A methionine sits in a short loop between two helices of ChaB, a cation transport regulator from Oscillatoriaceae, offering a flexible, nonpolar side chain to whatever docks there. The two helices supply the rest of the site, a mixture of small nonpolar residues, serines, asparagines and a tyrosine. Our binder is a nanobody directed at this surface.

Target sequence: MAVKLEDLSPEVREQLTDGSEQYFLAAFNSAYENGMDEESAMNVAWNSLGVNFEKGQDGKWHKKPEEPGIHYKAVTSGGN

Starting nanobody: QVQLVESGGGLVQAGGSLRLSCAASGSTFSLSFLGWYRQAPGKQRDFLAVIFFNGGESYADSVKGRFTISRDNAKNTAYLQMNSLKVEDTAVYYCAAMDFTEDLKMYWGQGTQVTVSS

All structures and binding effects here are model predictions, and experiments might show something different. Residues are numbered sequentially along each chain, not by an antibody scheme. The methionine is target M36, with one helix running through Y23 to N34 and the other through S40 to N52. Each mutant is made from the best design so far, initially the starting nanobody, and compared with it.

## Mutant 1: F33→R

Binder F33, in CDR1, rests against target M36 and V44. The F33→R mutant looks, in the prediction, like a far worse binder than the starting design. It cannot be placed reliably on the target, so its contacts are unknown. A likely explanation is that arginine brings a charge to a nonpolar patch with nothing to balance it. We keep F33.

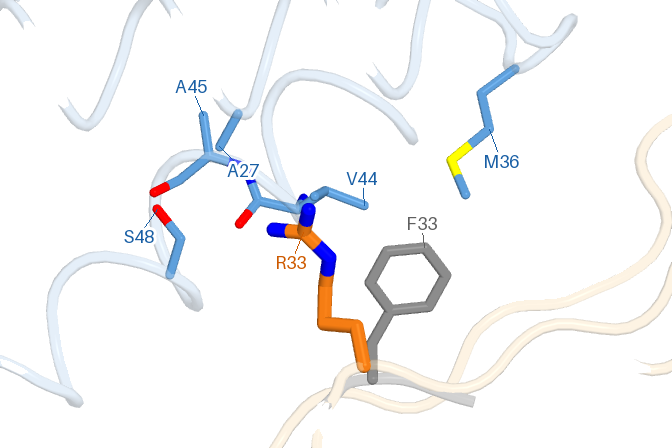
F33→R laid onto the earlier design's pose near target M36 and V44, with the old side chain gray, the new one orange and target residues blue. In every panel, a dashed line is a polar contact in that particular model; the discussion ignores those that don't recur across predictions.

## Mutant 2: L31→F and F33→R

Now the same arginine is paired with a second CDR1 mutation, L31→F. Binder L31 touches target V51, while F33 covers M36 and V44. The predicted call is that the pair reduces binding. The drop is smaller than with arginine alone, but the pose is again too uncertain to show what F31 does. The charge at position 33 remains the likely problem, and both mutations are dropped.

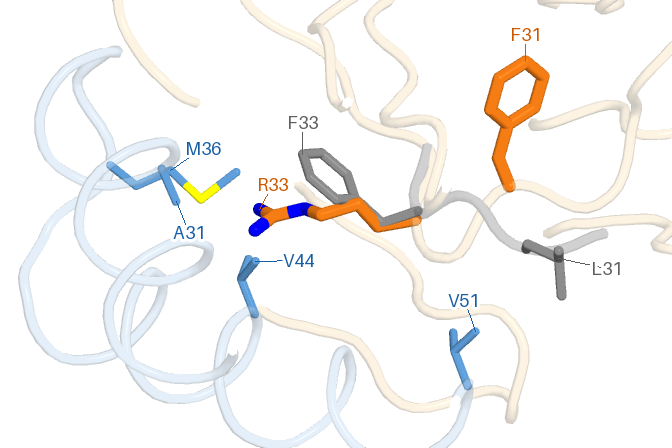
L31→F and F33→R laid onto the earlier design's pose, with target A31, M36, V44 and V51.

## Mutant 3: F100→E

In CDR3, binder F100 lies against target V44, S48 and V51 and makes a backbone hydrogen bond with Y23. The computed outcome of F100→E is no real change in binding. Glutamate loses V44 but hydrogen bonds to Y23 and S48, staying close to both and to V51. This spot has hydroxyl groups as well as nonpolar surface, so polar contacts may make up for the lost ring. F100 stays.

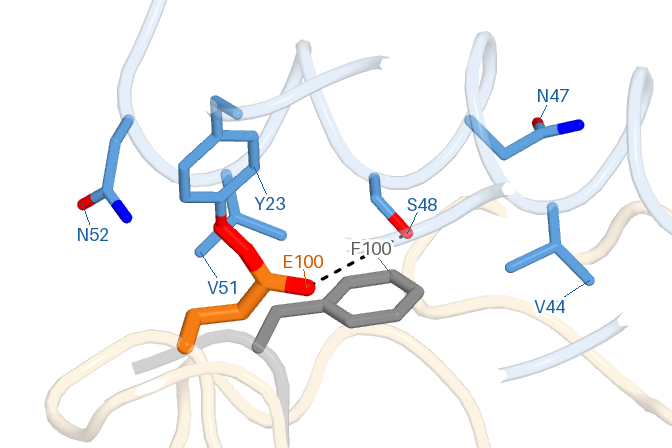
F100→E among target Y23, V44, S48 and V51.

## Mutant 4: Y59→F and F100→I

Binder Y59, in CDR2, only grazes target S40. Its mutation to phenylalanine comes with F100→I, which replaces the ring lying against target V44, S48 and V51. Predicted affinity improves over the best design so far.

F59 still just grazes S40. I100 contacts target Y23 and V51, without the earlier backbone hydrogen bond, and binder S32 gains a hydrogen bond to target S48. The smaller, branched side chain may let CDR1 settle closer to the helix, although this mutant alone cannot divide the credit between the mutations. Both are carried forward.

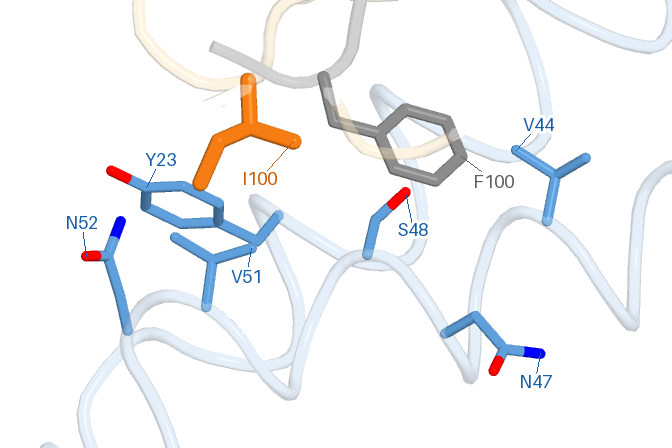
F100→I with target Y23, S48 and V51 among the surrounding residues.

## Mutant 5: F59→I

The newly installed binder F59 has only its faint contact with target S40. Set against the best design so far, F59→I is indistinguishable in predicted binding. Isoleucine makes no lasting contact with the target, and there was probably little to lose. We keep F59.

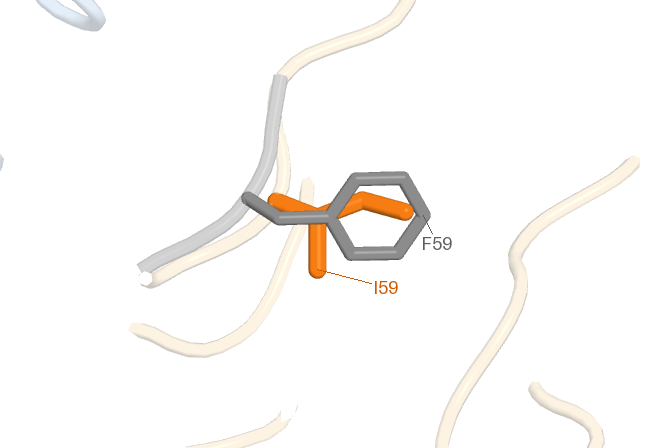
F59→I, with no target residue close enough to be drawn.

## Mutant 6: F29→S

Binder F29 belongs to CDR1 but has no consistent contact with the target. In the model, F29→S looks like neither a better nor a worse binder. Serine does not engage the target either, which shows that a CDR residue need not be part of the interface. F29 stays.

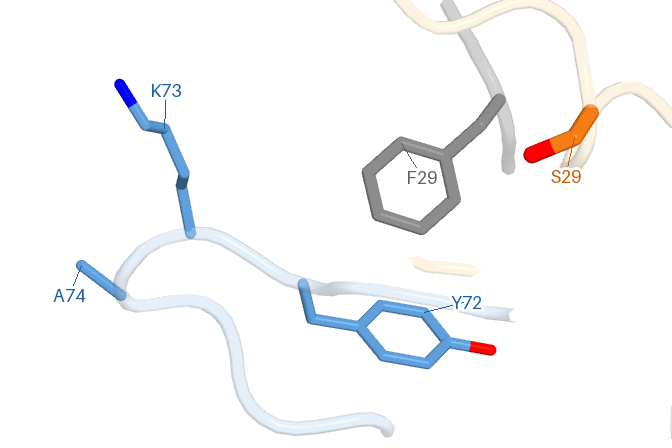
F29→S, with target Y72, K73 and A74 drawn.

## Mutant 7: I100→Q

Binder I100 sits against target Y23 and V51. For I100→Q, the prediction is reduced binding. Glutamine restores the backbone hydrogen bond with Y23 and touches S48, but it leaves V51, and binder S32 loses its hydrogen bond to target S48.

Glutamate matched phenylalanine here, so polarity is not forbidden. Isoleucine seems simply to fit better, perhaps by covering V51 while leaving S48 available to CDR1. We keep I100.

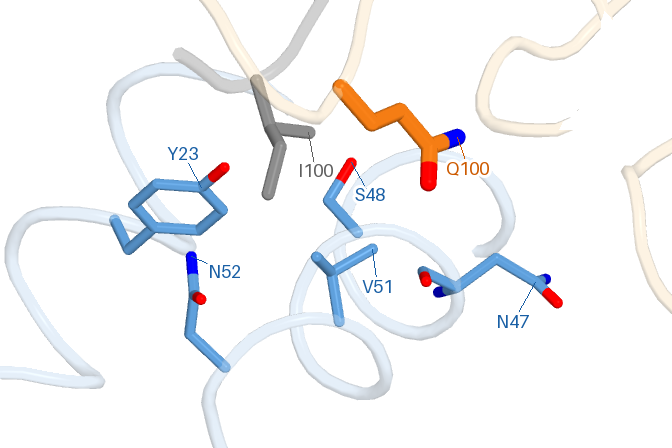
I100→Q near target Y23, S48 and V51.

## Mutant 8: F33→I

This mutation swaps binder F33, which spans target M36 and V44, for a smaller nonpolar residue. The modelled outcome of F33→I is a loss of binding. Isoleucine reaches V44 but not M36. Elsewhere, binder S32 loses its hydrogen bond to target S48 and binder Y37 draws away from target N34, although I100 gains a backbone hydrogen bond with target Y23.

Taken with the arginine result, this suggests that position 33 needs both nonpolar character and the reach of a ring. F33 stays.

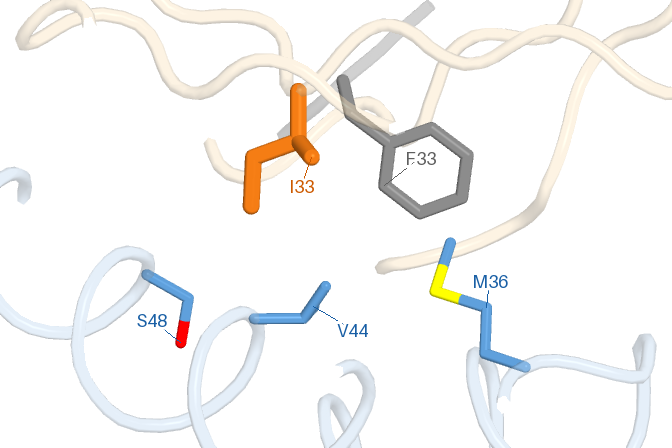
F33→I beside target M36, V44 and S48.

## Mutant 9: N54→D

Binder N54, in CDR2, hydrogen bonds to target N47. With N54→D, predicted affinity is retained. Aspartate only brushes N47, so the hydrogen bond appears to be worth little, as is common when water can take its place. We keep N54.

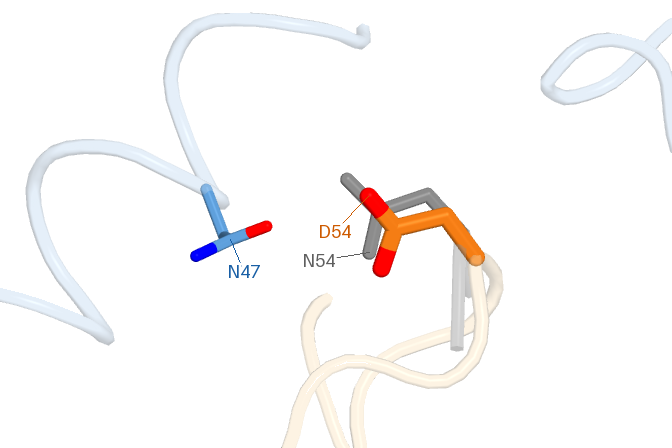
N54→D next to target N47.

## Mutant 10: L104→F

In CDR3, binder L104 lies over target A26 and A27 and forms a backbone hydrogen bond with S30. Compared with the best design so far, L104→F is predicted to be superior. Phenylalanine keeps these contacts and also reaches target Y23. Alanines leave a low, flat patch on a helix, and a broad ring probably covers it more fully while meeting the tyrosine. F104 is carried forward.

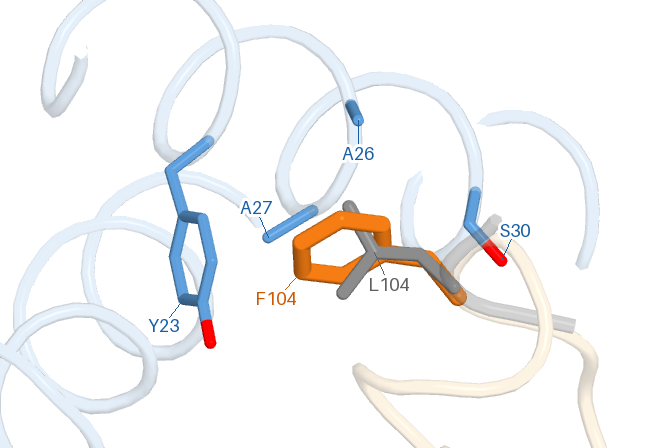
L104→F over target Y23, A26, A27 and S30.

## Mutant 11: V50→M and M106→L

Binder V50, in CDR2, is at the limit of contact with target M36, and binder M106, in CDR3, leans on target N34. The mutant with V50→M and M106→L looks like a worse binder in the prediction.

L106 still meets N34, and M50 extends to target M36, S40 and V44. However, binder F47 loses target S40, and binder S58 loses its hydrogen bond to target N43. The longer methionine may crowd its neighbours, but the leucine could also be responsible. Neither mutation is kept.

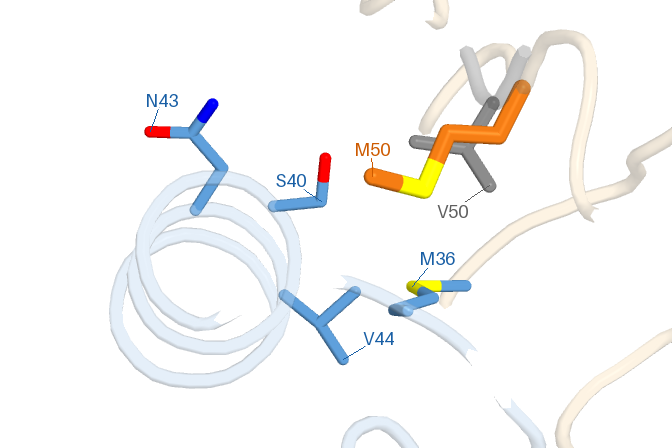
V50→M with target M36, S40, N43 and V44.

## Mutant 12: S32→V

Binder S32, in CDR1, touches target S48 and hydrogen bonds to it. The predicted call on S32→V is enhanced binding. Valine gives up the hydrogen bond but nestles against both N47 and S48 of the target. A close fit from a small nonpolar group seems to be worth more here than the hydroxyl, even though the partners are polar. V32 is carried forward.

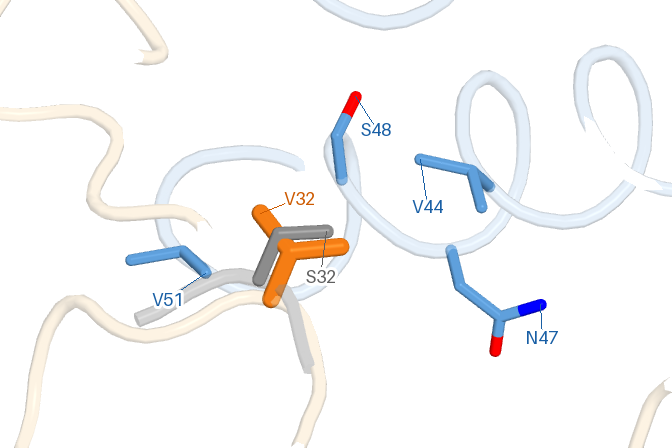
S32→V beside target V44, N47, S48 and V51.

## Mutant 13: N54→Y

In the current design, binder N54 only skims target N47. The outcome of N54→Y is no real change in computed binding. Tyrosine reaches target G50 and V51, while binder V32 loses touch with target N47. The gain and loss may cancel, or this position may simply matter little, as aspartate suggested. N54 stays.

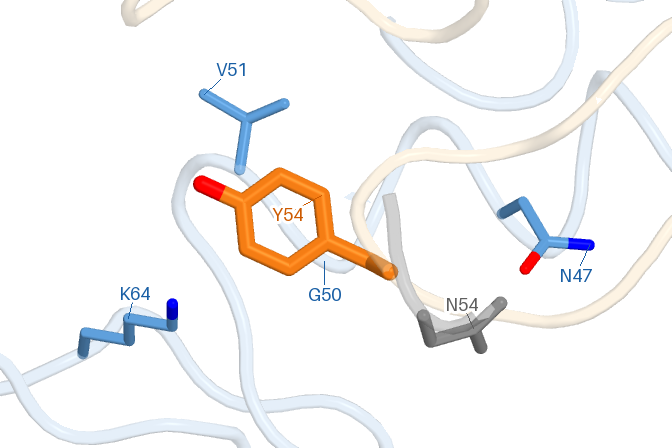
N54→Y near target N47, G50 and V51.

## Mutant 14: V32→L

Binder V32 fits against target N47 and S48, and V32→L enlarges it by one carbon. Predicted affinity is diminished. Leucine holds no stable contact with the target, and the interface shifts around it. Binder F33 leaves target M36 for N47 and S48, binder V50 moves onto M36, and binder M98 loses target A27. The space apparently accommodates serine or valine but is too tight for leucine. We keep V32.

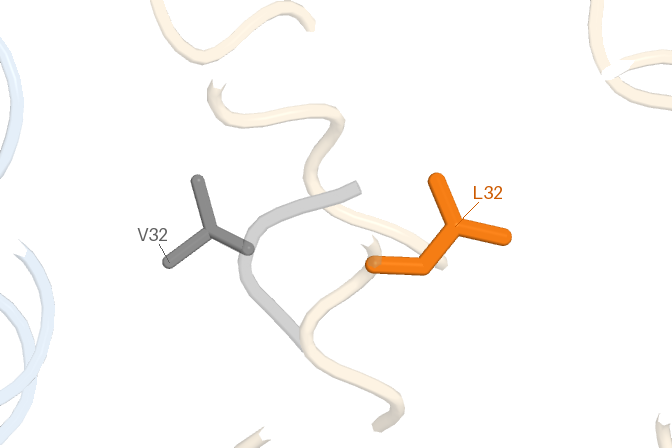
V32→L with the old binder laid onto the new pose and no target residue close enough to be drawn.

## Mutant 15: F59→Y

Binder F59 now brushes target D37 and S40, and F59→Y restores the original residue. The mutant's modelled binding is indistinguishable from that of the best design so far. Tyrosine makes the same faint contacts, though binder V32 slips from target N47. Since the reversal has no clear cost, the gain in mutant 4 probably came from F100→I. F59 stays.

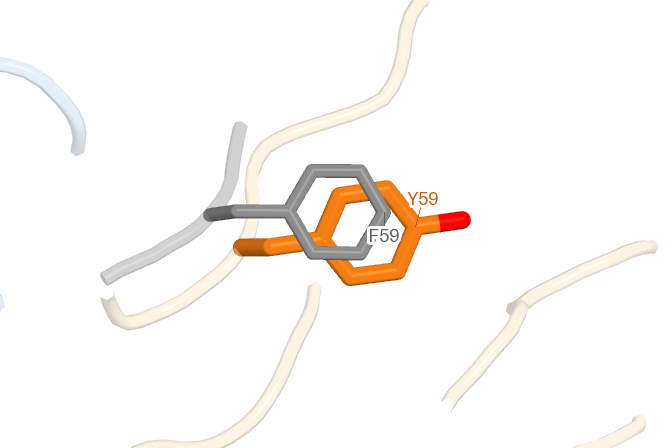
F59→Y, with no target residue near enough to appear.

## Mutant 16: F52→I and F104→M

Binder F52, in CDR2, lies across target N43, V44 and N47. Binder F104 covers target Y23, A26 and A27, with a backbone hydrogen bond to S30. With F52→I and F104→M, the mutant is predicted to be a worse binder.

Both replacements keep the same partners. Binder F53 gains target G50 and V51, and binder N54 settles against target N47 as V32 leaves it. These contacts do not explain the decline. Rings may cover the helices more fully, but the two mutations cannot be judged separately, and both are dropped.

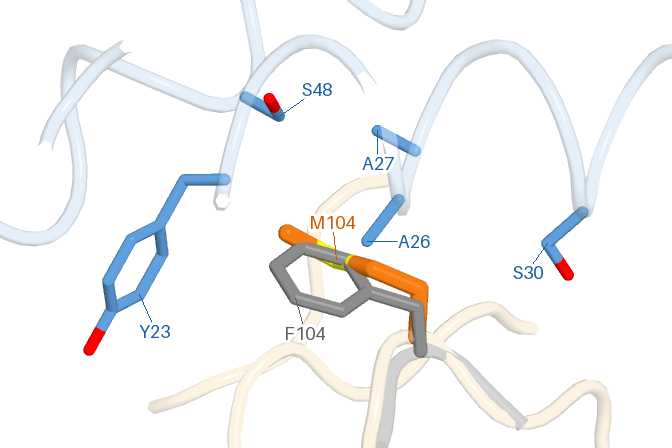
F104→M over target Y23, A26, A27 and S30.

## The resulting design

The best design overall is mutant 12, carrying S32→V, Y59→F, F100→I and L104→F. It is predicted to bind far better than the starting nanobody, and its interface is modelled with confidence.

Final nanobody: QVQLVESGGGLVQAGGSLRLSCAASGSTFSLVFLGWYRQAPGKQRDFLAVIFFNGGESFADSVKGRFTISRDNAKNTAYLQMNSLKVEDTAVYYCAAMDITEDFKMYWGQGTQVTVSS

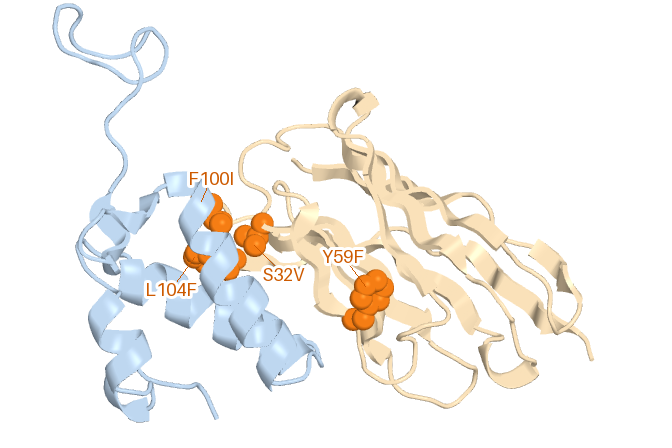
The whole final complex, with the target pale blue, the binder pale orange and side chains that differ from the start as orange spheres.

## What ChaB asks of a binder

The predictions favor nonpolar side chains sized to each part of the site. They favor phenylalanine at binder position 33, spanning target M36 and V44, and at 104, covering target Y23, A26 and A27. Compact, branched residues do best at the other two sensitive positions: valine at 32 against target N47 and S48, and isoleucine at 100 against target V51.

Around these, binder Y37 and M106 hold target N34, F47 meets M36 and S40, F52 and S58 lie along the second helix, and M98 bridges both helices. None of these was mutated alone, so their individual importance is unknown. Binder positions 29, 54 and 59 show little preference among the residues tried.

The predictions argue against arginine or isoleucine at 33, leucine at 32 and glutamine at 100, as well as the pairs V50→M with M106→L and F52→I with F104→M. On this surface, they favor a snug fit that leaves neighbouring contacts intact over an extra hydrogen bond or a side chain that merely reaches more residues.